The target is a DUF2007 domain-containing protein from Flavobacteriales, possibly a single domain of it.

Target sequence: MSELVILLQSSYLYEIEIAKSKLASRDIPSYVKNEFVNNVAVFPMSQNYVLVVSENDLEEAKKILEEDDSVDESEML

Starting nanobody, numbered sequentially along the chain: QVQLVESGGGLVQPGRSLRLSCAASGYYFRYLNHAWYRQAPGKQRELVASIDHNGITNYADSVKGRFTISRDNGKNTVYLQMNSLKPEDTAVYYCNVANTKYWGQGTQVTVSS

Computed backbone of the complex, before any changes:
């Protein structure tokens, strides 16, 4: 029995969709949730999209995302 | 288990500076968003500052130009640098994984002569 854990949050659905596609290409299931938690703050709440994975897949999912971080940091030099 | 532990609160004189830290564990810090809230006695908890995982920040009008939120992904830590402190900044300050139920226990900041 595996639990779903948060892998990524974003105000931008496109960022979630990119991550989900990368995981799917490596055979890791992931799920998008649109979660909106209001506080009594004085300014508008942003969209809160979350991408969740099985806890059993979390370490592999992290590695996949970290590959992209390394590319992004050195990309276009 | 998700844990957020605030530190760096204390008693300071008006006009001085203070730096709060929020140490995070039990989740994948790098891609989650974080916020600082504060609550004075008898008042509602209010958003002070937020930072997303890309480093984009947002601030309450009452603290703009005085407070700076930042994050260190290598240390799994979020900071709040508070400059030019005023008595109105007196509150318990809470760290939060933005738009979630995960909160720290809070750290007291008191600005008084």
């Amino acid at each position: 029995m595996s639990e779903l854990v948060i892998l990524l949050q974003s105000s931008y659905l496109y960022e979630i969709e990119i991550a989900k596609s990368k995981l799917a290409s490596r055979d890791i299931p992931s799920y998008v949730k649109n979660e909106f938690v209001n506080n009594v703050a004085v300014f508008p709440m942003s969209q809160n999209y979350v991408l969740v994975v099985s806890e059993n897949d979390l370490e592999e999912a992290k590695k996949i995302l970290e590959e992209d971080d390394s590319v992004d940091e050195s990309e276009m030099l | 288990q998700v844990q957020l532990v605030e530190s760096g609160g204390g008693l300071v004189q008006p006009g001085r500076s203070l730096r709060l830290s929020c140490a995070a564990s039990g989740y994948y810090f790098r891609y989650l968003n974080h916020a600082w809230y504060r609550q004075a006695p008898g008042k509602q908890r209010e958003l002070v500052a937020s930072i997303d995982h890309n480093g984009i920040t947002n601030y309450a009008d009452s603290v703009k130009g005085r407070f700076t939120i930042s994050r260190d992904n290598g240390k799994n830590t979020v900071y709040l640098q508070m400059n030019s402190l005023k008595p109105e900044d007196t509150a318990v300050y809470y760290c939060n994984v933005a738009n979630t139920k995960y909160w720290g226990q809070g750290t007291q900041v008191t600005v008084s002569s």

All structures and binding effects here are predicted rather than measured, so they may be mistaken.

The first candidate carries Tyr31→Thr + Leu32→Tyr + Asn58→Gly + Asn99→Ser, spanning the nanobody's three binding loops. The starting design has no reliable placement on the target, so its residues have no known partners. The set is predicted to be harmful, and the start remains the running best. The candidate's placement is also uncertain, so contacts cannot explain the loss.

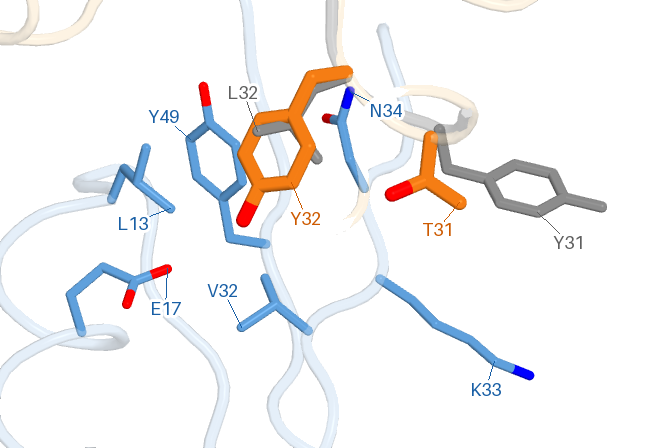
Leu32→Tyr and Tyr31→Thr near target Leu13, Glu17 and Tyr49, with the old binder overlaid on the new pose; old side chains are gray, new ones orange and target residues blue. Each close-up shows one of several predicted models, with close polar atoms joined by dashes; the text follows the consensus of the predictions, so the two can differ.

Leu32→Thr puts a smaller, polar side chain in CDR1. It is predicted to be neutral and is not kept. The binding mode stays unresolved.

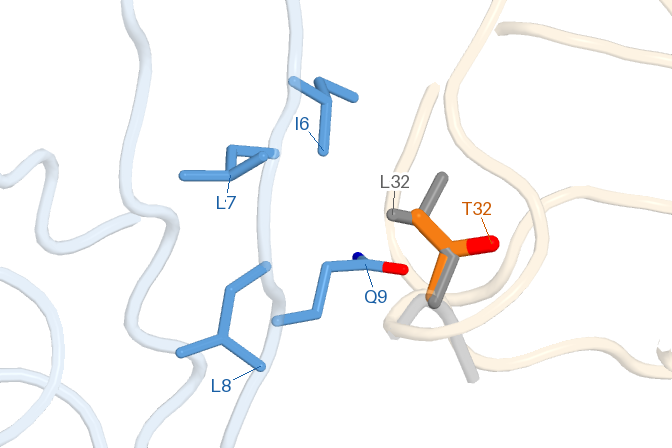
Leu32→Thr beside target Ile6, Leu7, Leu8 and Gln9.

Leu32→His + Asn33→Val + Asn99→Leu + Thr100→Lys alters neighboring pairs in CDR1 and CDR3. The combination is predicted to diminish binding and is dropped. No dependable interface emerges to show which swap matters.

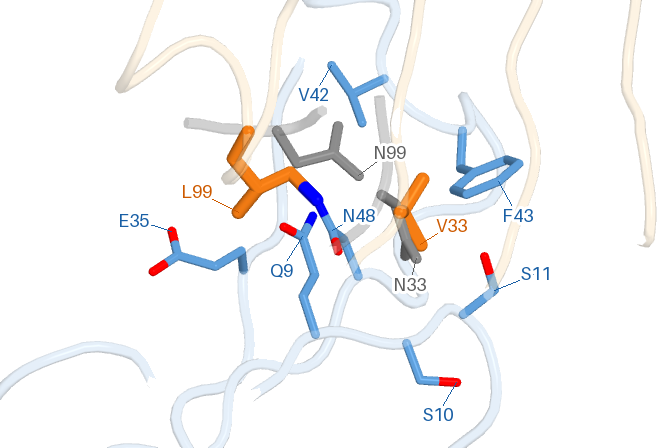
Asn99→Leu and Asn33→Val near target Gln9, Phe43 and Asn48.

Tyr31→Phe removes a hydroxyl from CDR1 while keeping the aromatic ring. This is predicted to be harmless, but it neither settles the pose nor displaces the start.

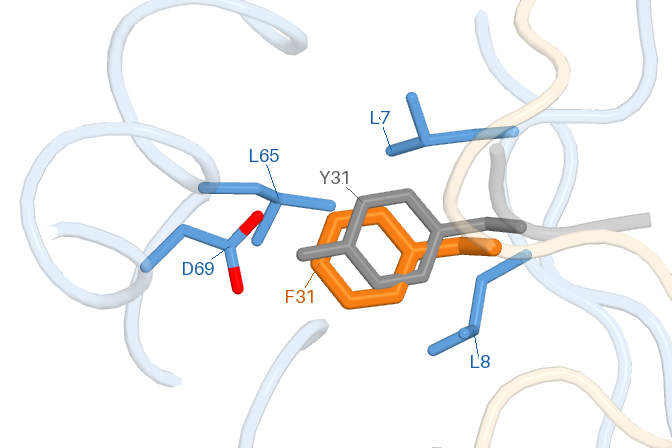
Tyr31→Phe beside target Leu7, Leu8, Leu65 and Asp69.

Tyr28→Phe + His34→Asn + His53→Asn + Ala98→Ser removes a hydroxyl in CDR1, replaces two histidines with amides and adds a hydroxyl in CDR3. The result is expected to be a weaker binder and is set aside, with no trustworthy contacts to say why.

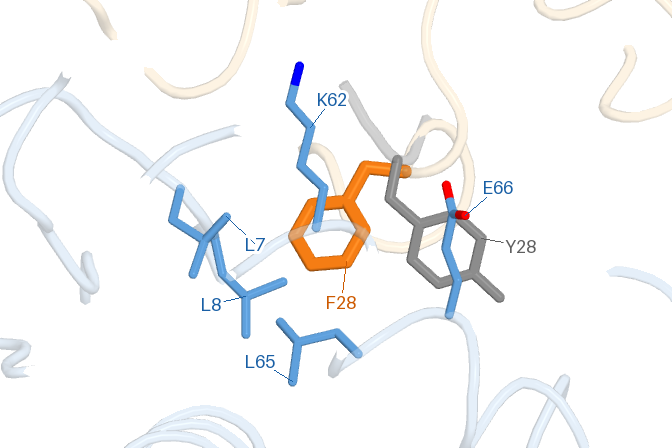
Tyr28→Phe near target Leu7, Lys62 and Leu65, with the old binder overlaid on the new pose.

Tyr28→Asp + Asn54→Thr brings a negative charge to CDR1 and a branched side chain to CDR2. The pair is predicted to be deleterious and is discarded. An acid could be unwelcome near this acid-rich target, but without a firm pose that is a guess.

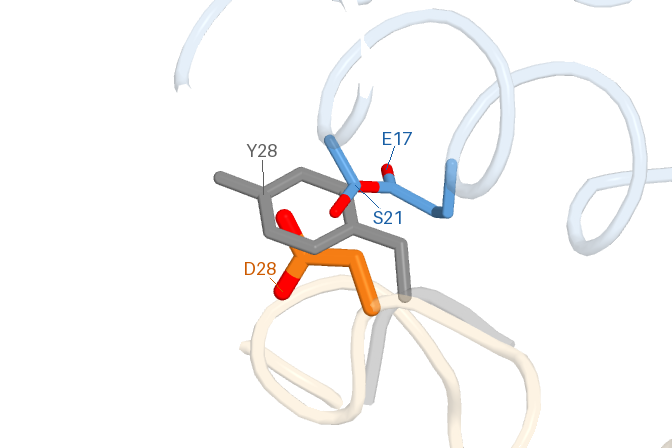
Tyr28→Asp near target Glu17 and Ser21, with the old binder overlaid on the new pose.

Asn54→Lys + Asn58→Trp gives CDR2 a positive charge and a large ring. Together they are predicted to be neutral, and neither is retained. The placement remains in doubt.

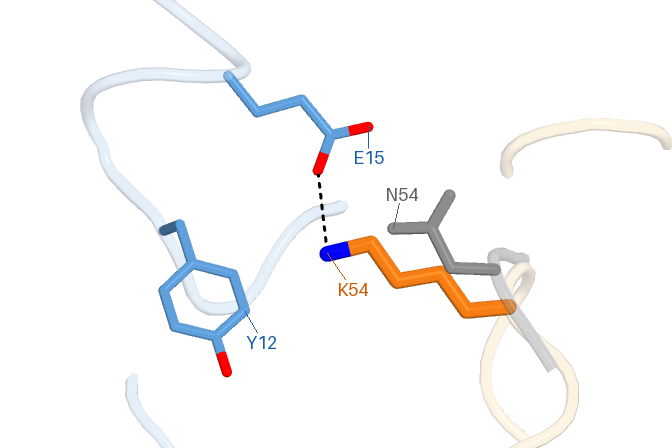
Asn54→Lys near target Tyr12 and Glu15.

Arg30→Ala + Asn33→Arg effectively moves an arginine along CDR1. The move is predicted to be harmful, for reasons the unsettled structure cannot reveal, and the start stands.

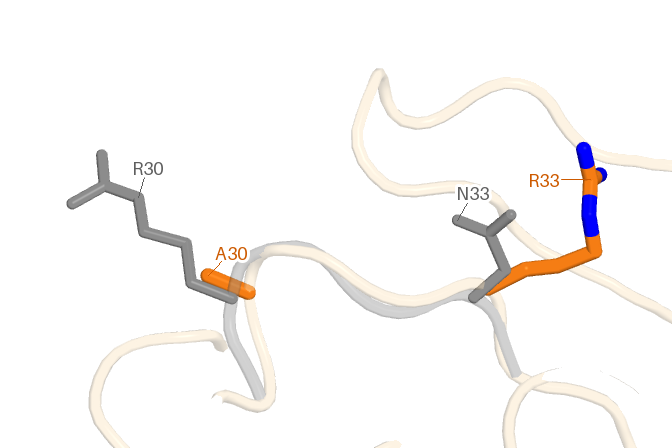
Asn33→Arg and Arg30→Ala, with the old binder overlaid on the new pose and no target residue close enough to draw.

Tyr28→Ser trades a bulky CDR1 ring for a small hydroxyl side chain. Alone it is predicted to be neutral and is not adopted. There is still no convincing pose.

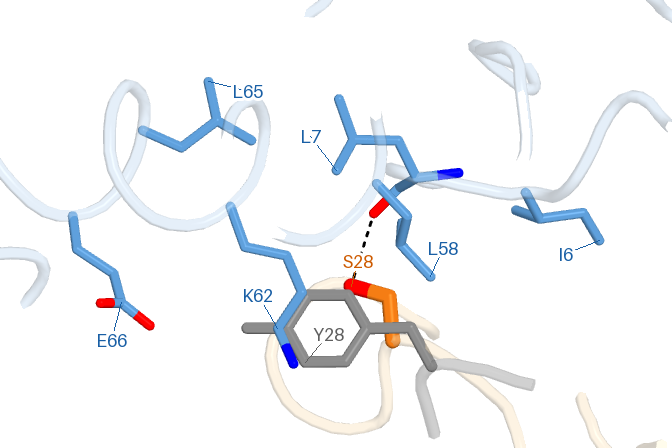
Tyr28→Ser beside target Ile6, Leu7, Leu58 and Lys62.

Tyr31→Phe + Asn58→Tyr pairs the earlier CDR1 swap with an aromatic residue in CDR2. The pair is predicted to be harmless without improving on the start, which stays the running best. Contacts can now be read, however. The binder's Phe31 rests against target Leu8 and Leu65, and its backbone hydrogen-bonds to that of target Gln9. The binder's Tyr58 only grazes target Val42.

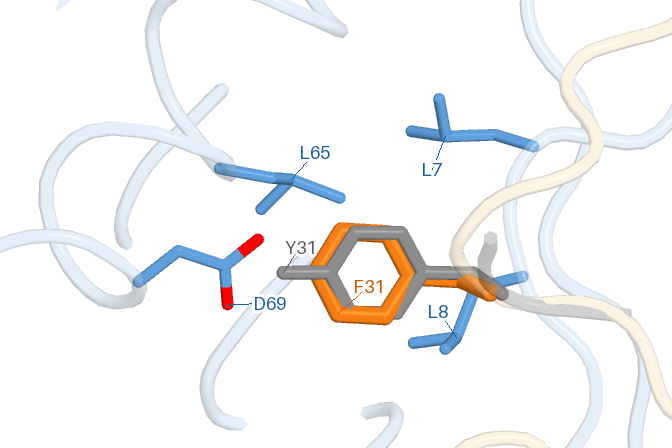
Tyr31→Phe near target Leu7, Leu8, Leu65 and Asp69.

Tyr28→Ser + Tyr31→Phe + Leu32→Thr + Asn99→Gly combines three familiar CDR1 swaps with a glycine in CDR3, again on the unplaced starting design. This candidate is predicted to boost binding greatly and becomes the running best, carrying all four swaps forward.

CDR1 now lies along a target strand. The binder's Ser28 makes a backbone-to-backbone hydrogen bond with target Ile6, bonds to the backbone of target Leu7 and touches target Leu7 and Lys62. Its Phe31 pairs backbones with target Gln9 and nestles against target Leu8, Leu65 and Glu66, where strand meets helix. Its Thr32 contacts target Ile6 and Gln9, while the backbone of its Gly99 bonds to Asn48 in a target loop.

Smaller side chains plausibly let the backbones approach, and phenylalanine suits a leucine-lined patch. Yet each CDR1 swap is predicted to be neutral alone, and the glycine is never tried alone, so the credit belongs to the set.

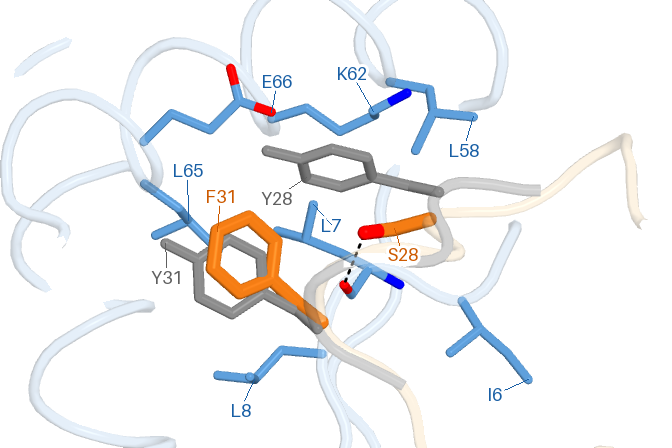
Tyr31→Phe and Tyr28→Ser against target Ile6, Leu7, Leu8, Lys62 and Leu65.

Ser28→Leu + Asn33→Tyr enlarges two CDR1 residues. The serine bonds to the target's backbone at Ile6 and Leu7, while the asparagine touches target Gln9 and bonds to it through its own backbone. The pair is predicted to be strongly deleterious and is rejected. The defined pose disappears. Leucine cannot supply serine's side-chain hydrogen bond, and either larger residue might crowd the strand.

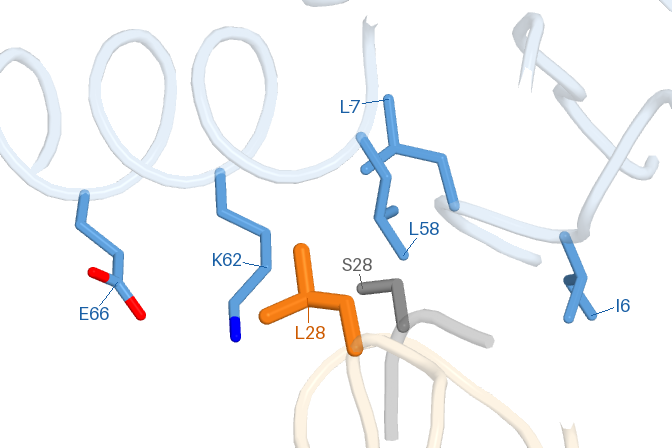
Ser28→Leu beside target Ile6, Leu7, Leu58 and Lys62.

His53→Lys changes a CDR2 residue that leans on target Leu8 and hydrogen-bonds to target Glu15 and the backbone of target Gln9. The swap is predicted to be beneficial and joins the running best. Lysine preserves the Leu8 and Gln9 contacts and forms a salt bridge with Glu15, on a target helix. The likely advantage is a dependable positive charge, since histidine is mostly uncharged at neutral pH.

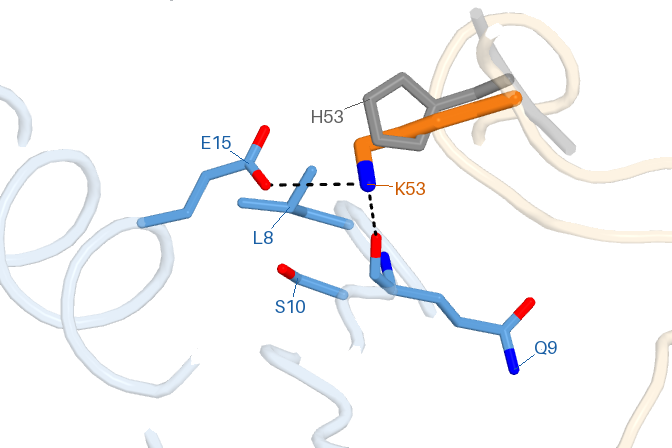
His53→Lys with target Leu8, Gln9, Ser10 and Glu15.

Ala98→Asn + Lys101→Asp changes CDR3, where the alanine's backbone bonds to target Gln9 and the lysine has no consistent partner. This candidate is expected to be a stronger binder, and both swaps enter the running best. The binder's Asn98 keeps the backbone bond, its Asp101 lies against target Phe36, and its unchanged Tyr102 gains a hydrogen bond to the backbone of target Ile6. The loop may be better seated, though neither swap can be credited separately.

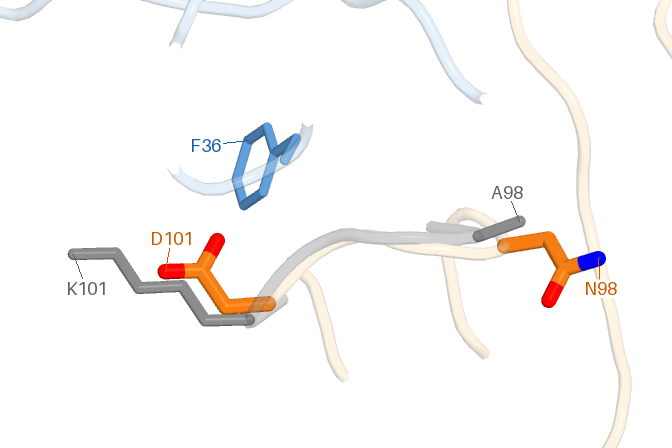
Ala98→Asn and Lys101→Asp, with target Phe36.

Lys53→Gln + Thr100→Tyr replaces the lysine that bridges to target Glu15 and a CDR3 threonine that sits against target Ile6 and Phe36. The pair is predicted to diminish binding sharply and is dropped. The pose shifts. The binder's Gln53 keeps the bond to the backbone of target Gln9 but loses target Leu8 and Glu15. Its Tyr100 touches target Ile6, Glu35 and Val50, leaving Phe36. Both the lost charge and the added bulk could contribute.

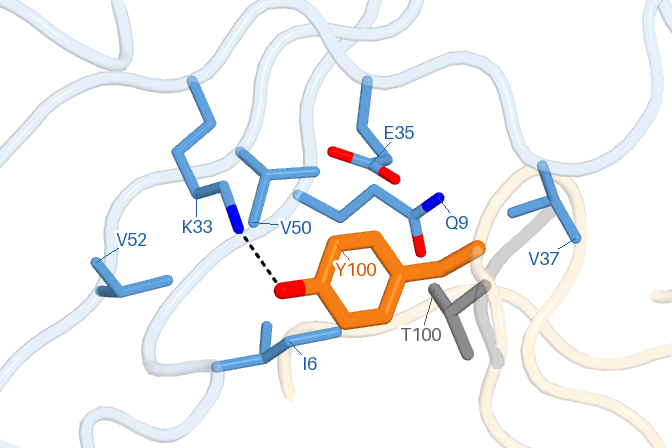
Thr100→Tyr among target Ile6, Gln9, Glu35 and Val50.

Tyr102→Met replaces the CDR3 ring that covers target Ile6 and hydrogen-bonds to its backbone. The swap is predicted to be harmful, so tyrosine stays. Methionine still touches Ile6, but the bond is gone, and the binder's Thr100 loses its hold on target Ile6 and Phe36. This suggests that the tyrosine also steadies the neighboring loop.

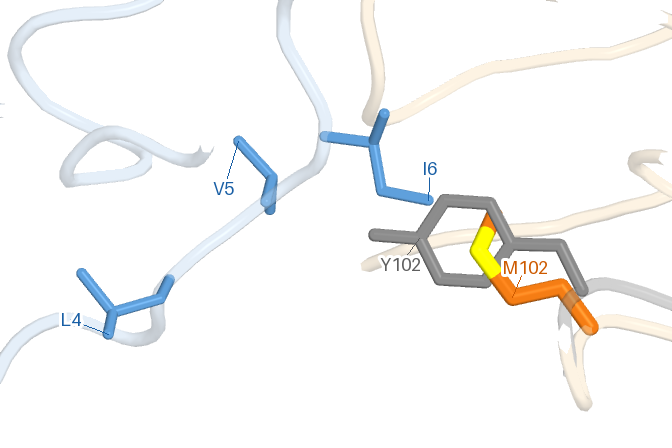
Tyr102→Met beside target Leu4, Val5 and Ile6.

Tyr27→Phe + Arg30→Ile + Gly99→Ser + Tyr102→Thr reaches both CDR1 and CDR3. The binder's Tyr27 brushes target Val5, Ile6 and Leu58, and its Arg30 forms salt bridges with target Glu66 and Asp69. Its Gly99 and Tyr102 bond to target Asn48 and Ile6, respectively. The set is predicted to be highly deleterious and is not kept. No credible pose survives. Isoleucine cannot form salt bridges and threonine lacks tyrosine's reach, but the blame cannot be apportioned.

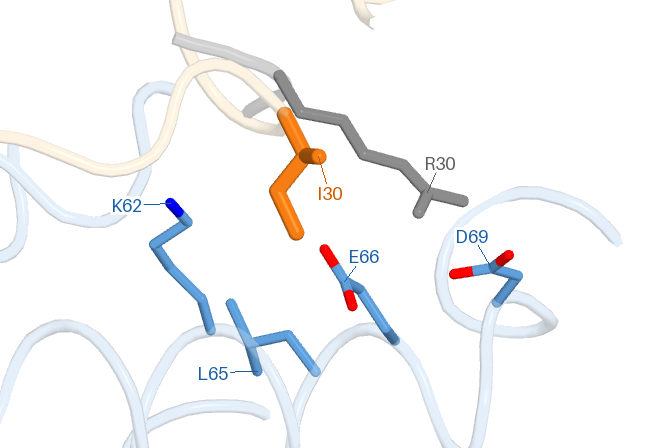
Arg30→Ile near target Lys62, Glu66 and Asp69, with the variant overlaid on the earlier design's pose.

Gly26→Val + Val97→Leu enlarges two lightly engaged residues. The CDR1 glycine skims target Val5 and Leu58, and the CDR3 valine skims target Ile6 and Gln9. The result is expected to be a much weaker binder and is discarded. Its placement becomes unreliable, a larger effect than such faint contacts explain. These positions may shape the loops or have little spare room.

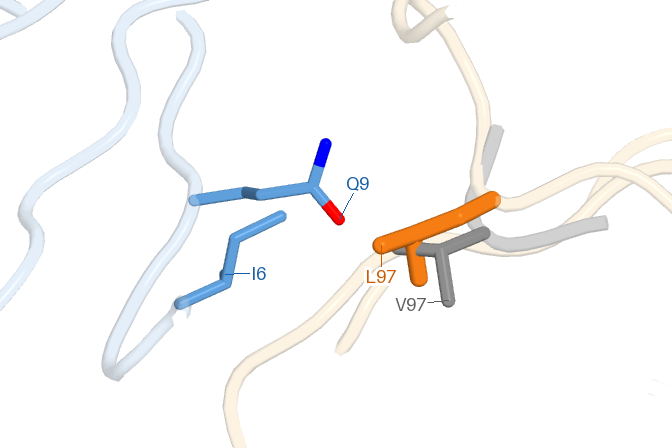
Val97→Leu beside target Ile6 and Gln9.

The best design overall carries Tyr28→Ser + Tyr31→Phe + Leu32→Thr + His53→Lys + Ala98→Asn + Asn99→Gly + Lys101→Asp. It is expected to be a much stronger binder than the start, and its modelled interface is well defined.

Final sequence: QVQLVESGGGLVQPGRSLRLSCAASGYSFRFTNHAWYRQAPGKQRELVASIDKNGITNYADSVKGRFTISRDNGKNTVYLQMNSLKPEDTAVYYCNVNGTDYWGQGTQVTVSS

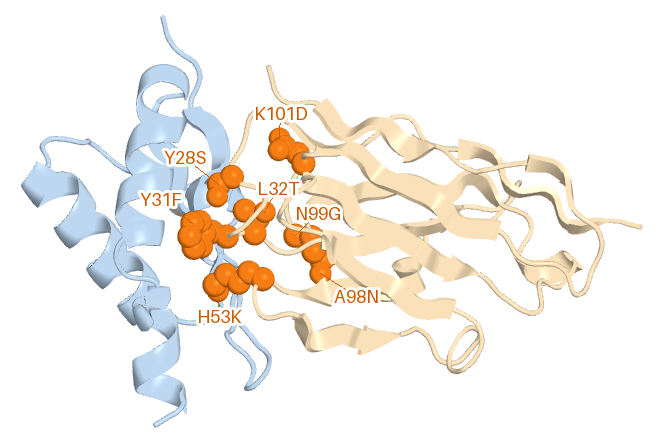
The final complex, with the target pale blue, the binder pale orange and side chains that differ from the start as orange spheres.

The predictions favor a binder that follows the target's strand from Ile6 to Gln9 and hydrogen-bonds to its backbone. In CDR1, that means a small serine at 28, a phenylalanine at 31 against target Leu8 and Leu65, and compact polar residues at 32 and 33 beside target Gln9. Positive charges flank this core, with binder Arg30 facing target Glu66 and Asp69, and binder Lys53 facing target Glu15. In CDR3, the favored arrangement has backbone bonds from Asn98 and Gly99 to target Gln9 and Asn48, Thr100 and Asp101 against target Phe36, and Tyr102 both covering and bonding to target Ile6.

The predictions argue against giving up that tyrosine. They also disfavor removing either positive charge or adding bulk at binder positions 26, 28, 33, 97 and 100, although those warnings rest on combined swaps.